Interviewer: The target is a DUF6197 family protein from Bradyrhizobium sp. SZCCHNS3053, with this sequence: MRKISELLTDARAIIEDKSHWTQEAHARRANGDAVFADDPGAVCFCADGAMRRAAGTTTNAKTGKLIHDDADSQYMSARNYMHVAALRVSGRAAYMGINDGDFDVPGMDPHTAILAVFSAAIDRAKSAEEIGFNGPGSA

The starting binder is a nanobody, numbered sequentially along its chain: EVQLVESGGGLVQPGGSLRLSCVGSGRTVSTHAMGWYRQAPGQEPEFLARITRRGNTTYADSVKGRFTISRDLAKSTVYLQMDYLKPEDTAVYYCNALPPYTVTSAWGQGTQVTVSS

Folding the sequences together gives this model.
């Protein structure tokens, strides 16, 4: 499985260009339609959608919920890093509130703020991985 | 049940202006992302503009600078101001409503806009 810092880095890269970023939808097609993050036509993503896409999660089309597998587990780990980073950046753990502009982060628009949250999450994930386990079968 | 009713369409000369209205039932306009689309005969529907619950707006490149989406929450109404109209703007115009982070929109019945001399 991929390192969580690499997943977070890939997700950040997806939305680094503002034209590939969106609000109030996991993802959108070029025609503006809201879609799930695994839709093959998706061209822009919110922060959460970017992590879902980068992790390779699969959405049950009937229920709208994620399939519980290794990709979902990695996405949930990345999401936890984002919650902690959001708390440090804004004083609130709700990173999607930062993405959607539900509250202000002083000195930053929502896109700039969510990229800062990703950067902080990546740094912390890398630090944890650099002091990680060297037990049997270590990575 | 979400119900959306568009109005304000009609015949206008090139270079003219129209303001479309979309009245939404209940609290739809304040609780949904609201959007405008248009469809000309034989064409796929085209996204024009969206306003989020928080009031953030997005425009298609084809109408940016000419069209303005707005809303009046007290009147449960979303507007599309269309300026500098061209014959290629002729279409049926639809509003839609989408709860955040869902993929199934509610649609109005549409209002015809015809731009012709």
């Amino acid at each position: 499985m991929r390192k969580i810092s690499e997943l977070l880095t890939d997700a950040r890269a997806i939305i680094e260009d503002k034209s590939h970023w969106t609000q109030e939808a996991h993802a959108r097609r070029a025609n503006g339609d809201a879609v799930f993050a695994d839709d093959p036509g998706a061209v822009c993503f919110c922060a959460d959608g970017a992590m879902r896409r980068a992790a390779g999660t699969t959405t049950n089309a009937k229920t709208g919920k994620l399939i519980h597998d290794d990709a979902d587990s990695q996405y949930m780990s990345a999401r936890n890093y984002m919650h902690v980073a959001a708390l440090r950046v804004s004083g609130r753990a709700a990173y999607m509130g930062i993405n959607d502009g539900d509250f202000d982060v002083p000195g930053m628009d929502p896109h700039t703020a969510i990229l800062a949250v990703f950067s902080a999450a990546i740094d912390r994930a890398k630090s944890a991985e650099e002091i990680g386990f060297n037990g049997p079968g270590s990575a | 049940e979400v119900q959306l009713v568009e109005s304000g369409g009609g015949l206008v000369q090139p270079g003219g202006s129209l303001r479309l209205s979309c009245v939404g039932s209940g609290r739809t306009v304040s609780t949904h992302a609201m959007g405008w689309y248009r469809q000309a005969p034989g064409q796929e529907p085209e996204f024009l503009a969206r306003i989020t619950r928080r009031g953030n707006t997005t425009y298609a490149d084809s109408v940016k600078g000419r069209f303005t989406i707005s809303r009046d929450l007290a009147k449960s109404t979303v507007y599309l101001q269309m300026d500098y109209l061209k014959p290629e703007d002729t279409a049926v115009y639809y509003c839609n409503a989408l709860p955040p982070y869902t993929v199934t929109s509610a649609w109005g019945q549409g209002t015809q806009v015809t731009v012709s001399s």

Where do they meet?

Designer: On a largely polar surface of the target, comprising loop residues Q23, E24 and D102, a strand region around R28 and A34, and helical residues M96 and D100. The binder approaches with CDR2, CDR3 and part of its framework. All structures and binding outcomes here come from computation, not measurement.

Interviewer: What does L98Y do in the binder's CDR3?

Designer: L98 only grazes the target's A34. Tyrosine gives a predicted loss, and the mutant has no reliable pose. A rigid ring may fit poorly here, though so faint a contact explains little.

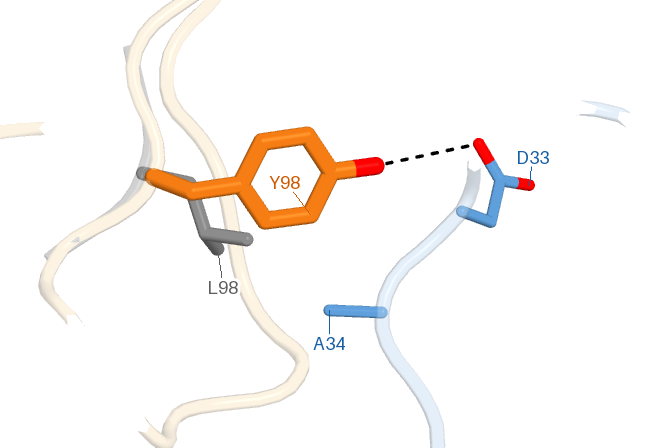
L98Y near target D33 and A34, with the old side chain gray, the new one orange and target residues blue. These views use one predicted model apiece and draw its polar contacts as dashes; some don't hold up in repeat predictions, and the text doesn't count them.

Interviewer: And Y101F, in the same loop?

Designer: Y101 lies against the target's E24, A25, H26, M96 and D100, and hydrogen bonds to D100 and the backbone of E24. The mutant is predicted to bind far more weakly, with no dependable placement. Phenylalanine lacks only the hydroxyl, which suggests that this group's hydrogen bonding is central.

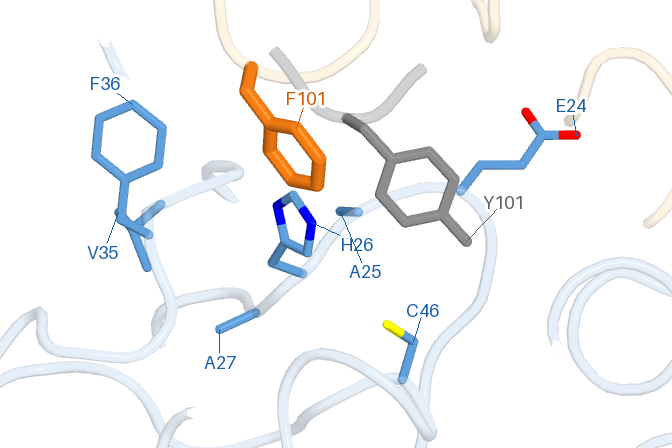
Y101F laid onto the earlier pose, near target E24, A25 and H26.

Interviewer: What about R50Y in CDR2?

Designer: The binder's R50 rests against the target's R28, bringing two positive charges close. Tyrosine is expected to reduce affinity sharply, and the docking becomes uncertain. Arginines can stack their flat ends despite their like charges, so this pairing may be useful.

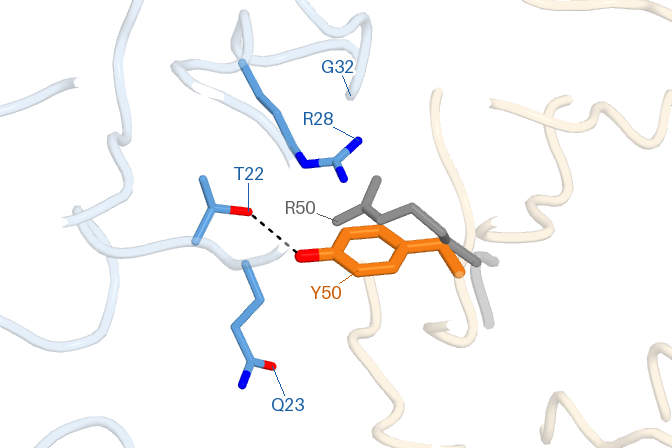
R50Y beside target T22, Q23, R28 and G32.

Interviewer: How does P100G fare?

Designer: P100, in CDR3, presses against the target's E24. The modelled interaction gets much weaker, and no clear pose emerges. Proline restricts the backbone while glycine frees it, so the loop may lose the shape that presents Y101.

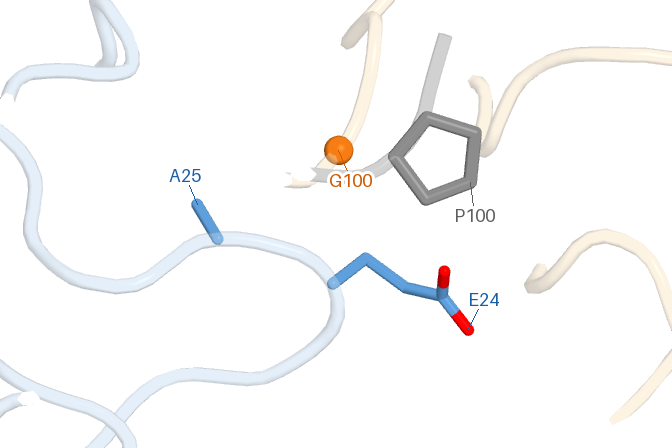
P100G next to target E24 and A25.

Interviewer: What happens with R50E?

Designer: This reverses the charge of the binder residue lying against the target's R28. The result is a large predicted loss, without a trustworthy pose. Glutamate could in principle form a salt bridge, but arginine's reach and shape may matter more. The target site is also acidic overall, which could disfavor added negative charge.

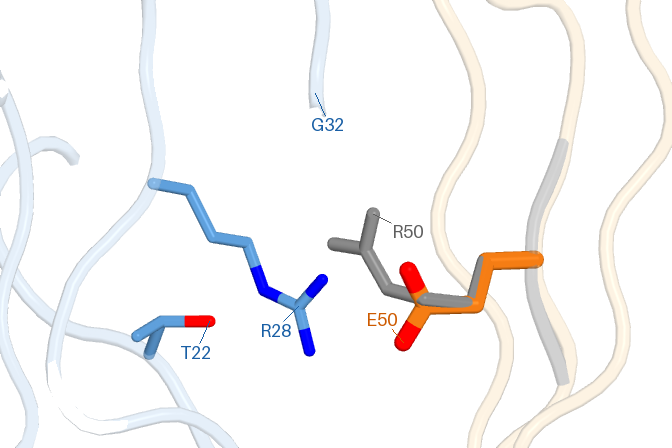
R50E overlaid on the earlier pose, with target T22, R28 and G32.

Interviewer: And T102L in CDR3?

Designer: The binder's T102 has just a glancing contact with the target's A34. The mutant is predicted to bind much worse and cannot be placed reliably. The contacts don't explain this; perhaps the small, branched threonine supports the loop's conformation.

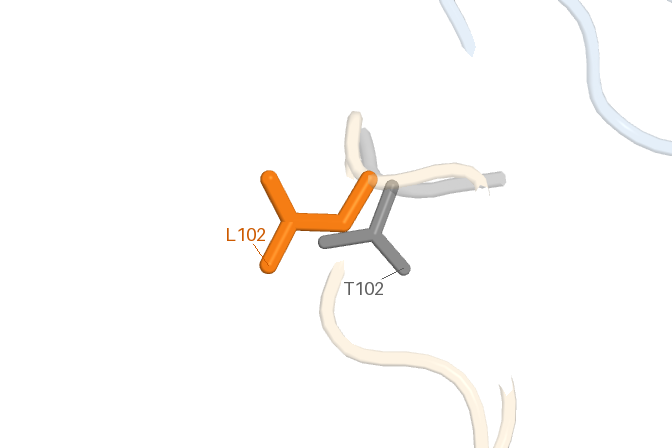
T102L, with no target residue close enough to be drawn.

Interviewer: What does R50T do?

Designer: It puts a short, neutral side chain where arginine meets the target's R28. Predicted affinity falls steeply, and the pose is unresolved. With aromatic, acidic and small polar replacements all losing, the arginine apparently contributes more than any repulsion costs.

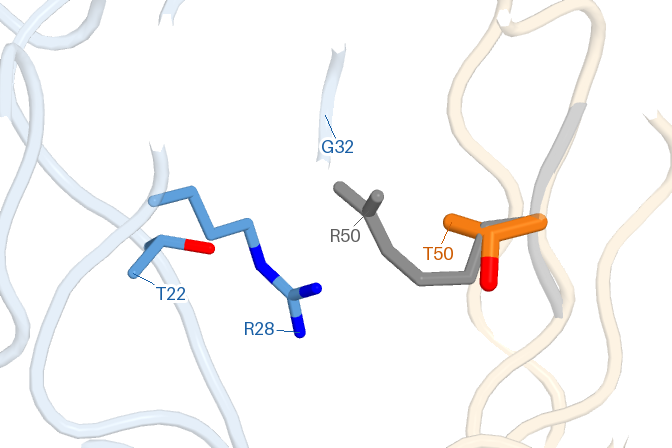
R50T superimposed on the earlier pose, near target T22, R28 and G32.

Interviewer: What about A33K, in CDR1?

Designer: The binder's A33 just reaches the target's E24. Lysine is expected to reduce affinity greatly, leaving no credible pose. Although its charge complements E24, it is probably too long for the space, and the target's positive R28 is also nearby.

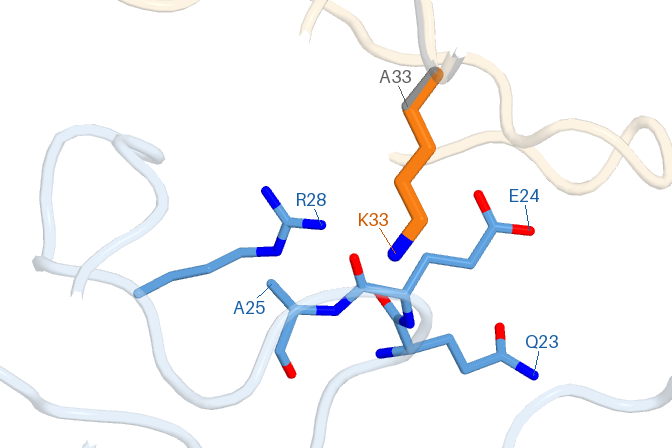
A33K set onto the earlier pose, among target Q23, E24, A25 and R28.

Interviewer: How about V103L?

Designer: V103, in CDR3, sits on the target's hydrophobic stretch of A34, V35 and F36. The mutant is predicted to bind more tightly and becomes the current lead. Leucine touches the same residues, so its extra reach probably lets it fit that surface more snugly.

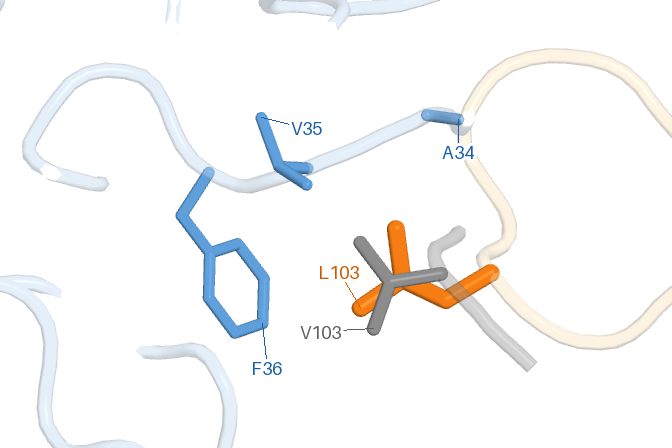
V103L against target A34, V35 and F36.

Interviewer: With L103 in place, what does P100H do?

Designer: It replaces the proline resting on the target's E24. There is a large predicted loss against the current lead, and the binder's position is uncertain. Since both tiny glycine and bulky histidine lose, proline's backbone constraint is the likely missing feature.

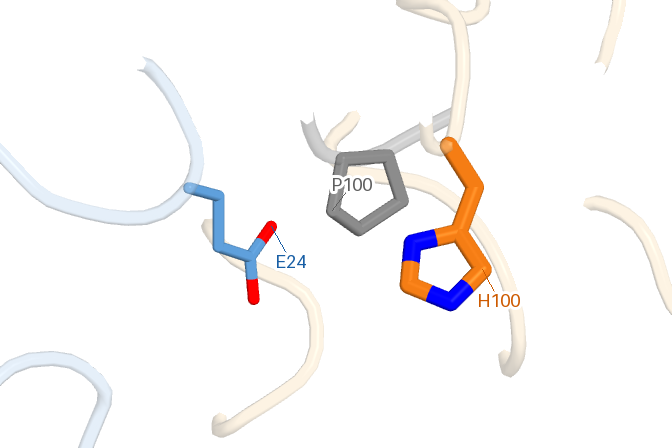
P100H laid onto the earlier pose, beside target E24.

Interviewer: And Y101L?

Designer: That removes the ring and hydroxyl that engage the target's E24 to H26, M96 and D100. The modelled interaction gets far weaker, with no settled pose. Leucine keeps some hydrophobic bulk but, like phenylalanine, has no side-chain group for hydrogen bonding.

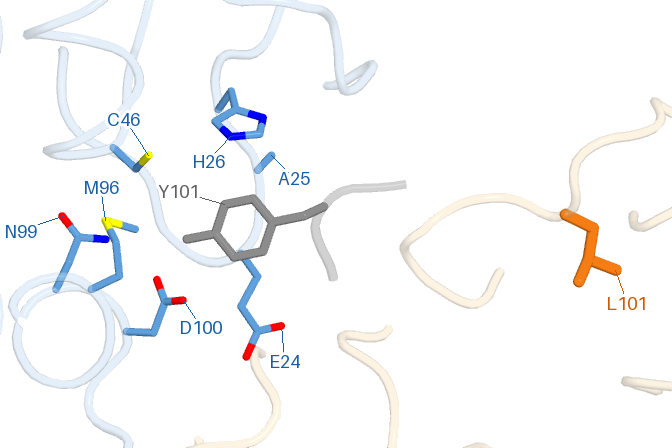
Y101L overlaid on the earlier pose, near target E24, H26, M96 and D100.

Interviewer: What comes of L98I?

Designer: In the current lead, L98 brushes the target's R28 and A34. This mutant is predicted to bind much more weakly and lacks a convincing pose. Isoleucine is the same size but branches nearer the backbone, so shape may matter here, perhaps for how CDR3 folds.

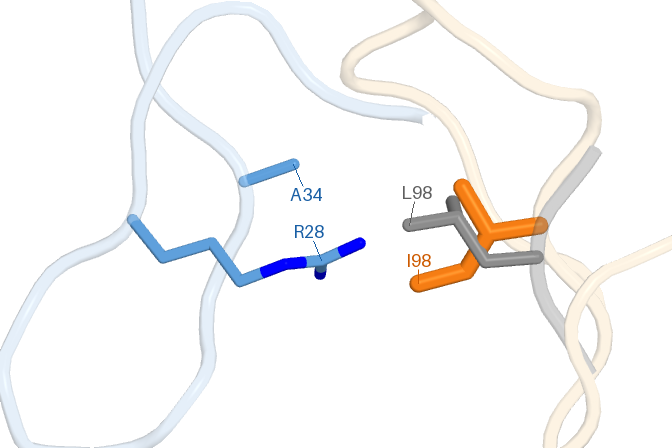
L98I near target R28 and A34.

Interviewer: What about A33S?

Designer: It adds a hydroxyl to the CDR1 alanine that skims the target's E24. This is a predicted gain, so S33 joins L103 in the current lead. Serine packs against E24 and hydrogen bonds to it, and the binder's framework Y37 gains a hydrogen bond to the backbone of target G32. Serine probably supplies a polar partner where lysine has too little room.

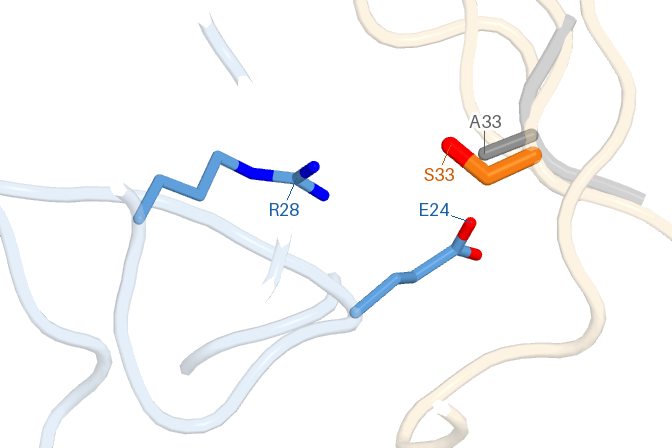
A33S beside target E24 and R28.

Interviewer: And N56W, in CDR2?

Designer: The binder's N56 contacts the target's Q23 and hydrogen bonds to it. Tryptophan is expected to enhance affinity, and it is carried forward in the current lead. It gives up Q23 and lies against the target's G101 and P110. Glycine and proline offer good surfaces for a broad ring, and that packing seems to outweigh the lost bond.

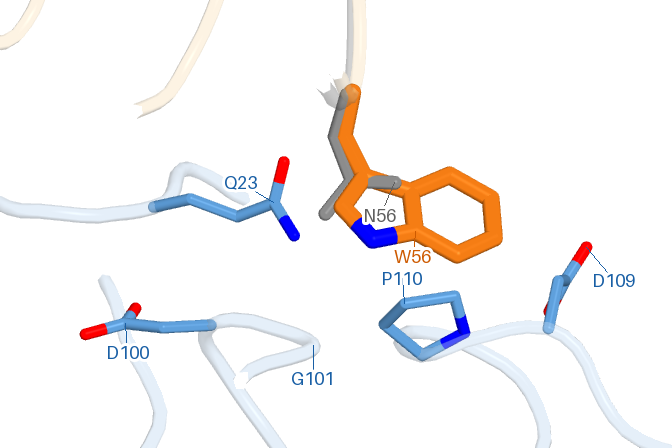
N56W among target Q23, D100, G101, D109 and P110.

Interviewer: How does L98F compare?

Designer: L98 still makes only light contact with the target's R28 and A34. The mutant is predicted to bind worse than the current lead. Phenylalanine grazes E24 and R28 without packing firmly on either. Both rings and isoleucine lose, which points to a preference for leucine's shape that the contacts don't explain.

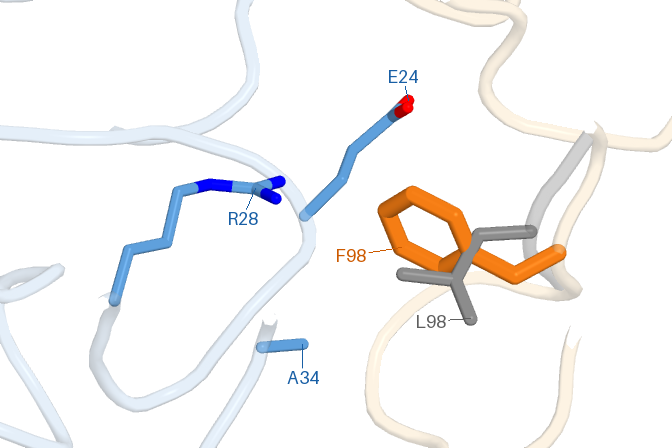
L98F near target E24, R28 and A34.

Interviewer: What does T52D do?

Designer: T52, in CDR2, nestles against the target's Q23 and E24. The modelled interaction gets much weaker, and no pose can be trusted. Aspartate brings negative charge near the target's E24 and D100, so repulsion is a likely cause.

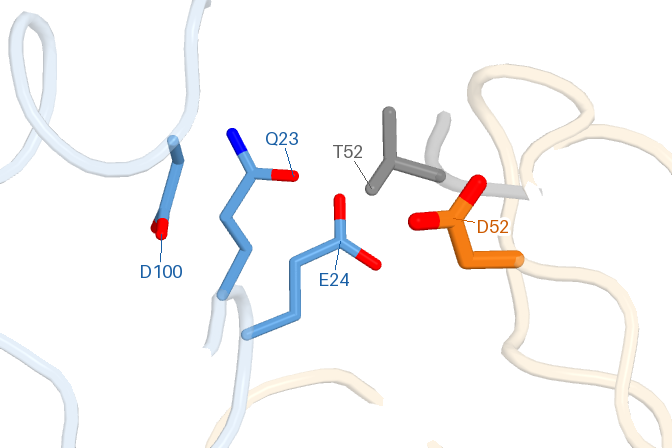
T52D near target Q23, E24 and D100.

Interviewer: And R54G?

Designer: R54, also in CDR2, lies against the target's G101 and D102 in the current lead. Predicted binding is essentially unchanged, and the lead keeps its arginine. Glycine retains only a faint touch on G101, so the side chain seems to add little. Its salt bridge to D102 in the starting design is already absent from the lead.

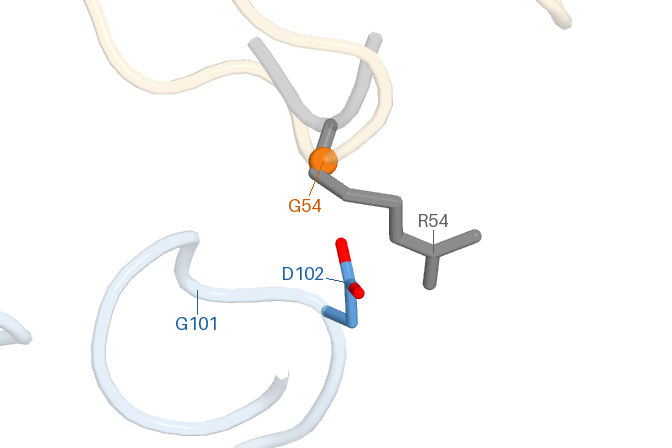
R54G beside target G101 and D102.

Interviewer: What about Y101K?

Designer: This swaps in lysine for the tyrosine that bonds to the target's D100 and E24 backbone and packs against A25, H26 and M96. The predicted loss is large, with no well-defined pose. A positive charge near acidic residues seems no substitute for a hydroxyl held on a rigid ring, a combination that phenylalanine and leucine also lack.

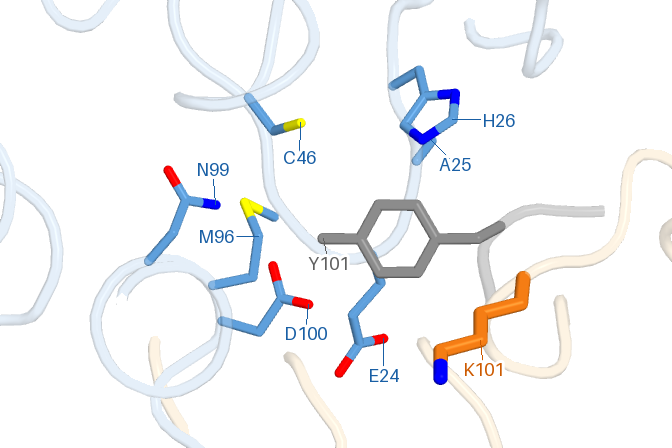
Y101K superimposed on the earlier pose, near target E24, H26, M96 and D100.

Interviewer: Which design comes out best overall?

Designer: The one carrying A33S, N56W and V103L, which is predicted to bind far better than the start and has a confidently modelled interface: EVQLVESGGGLVQPGGSLRLSCVGSGRTVSTHSMGWYRQAPGQEPEFLARITRRGWTTYADSVKGRFTISRDLAKSTVYLQMDYLKPEDTAVYYCNALPPYTLTSAWGQGTQVTVSS

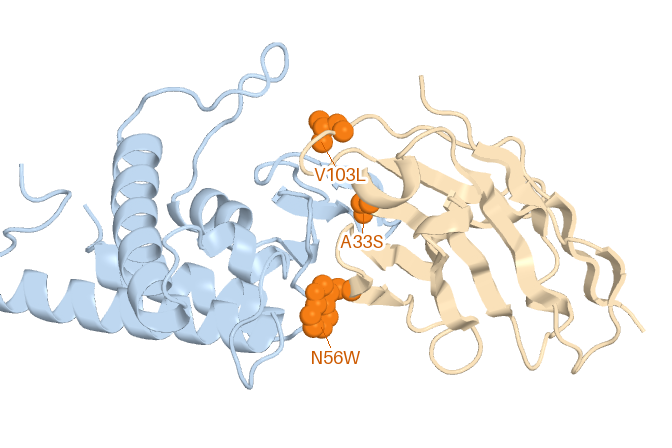
The final complex, with the target pale blue, the binder pale orange and the side chains that differ from the start as orange spheres.

Interviewer: So what does this target want from a binder?

Designer: The predictions favor surrounding the target's E24. Binder Y101 bonds to its backbone and to D100, a small polar S33 adds a hydrogen bond, and T52 and a rigid P100 pack against it. The binder's R53 forms salt bridges with E24 and D102, though no mutant tests it. Around that center, the predictions favor leucine at binder position 103 for the target's A34 to F36, a broad ring at 56 for G101 and P110, and arginine at 50 against R28.

They disfavor replacing the binder's Y101 or P100, a long side chain at 33 and an acid at 52. Pairing opposite charges is not enough, as R50E, A33K and Y101K suggest. Light contact doesn't make a position free to change either: binder L98 and T102 are best kept in these predictions, while R54, with more contact, tolerates glycine.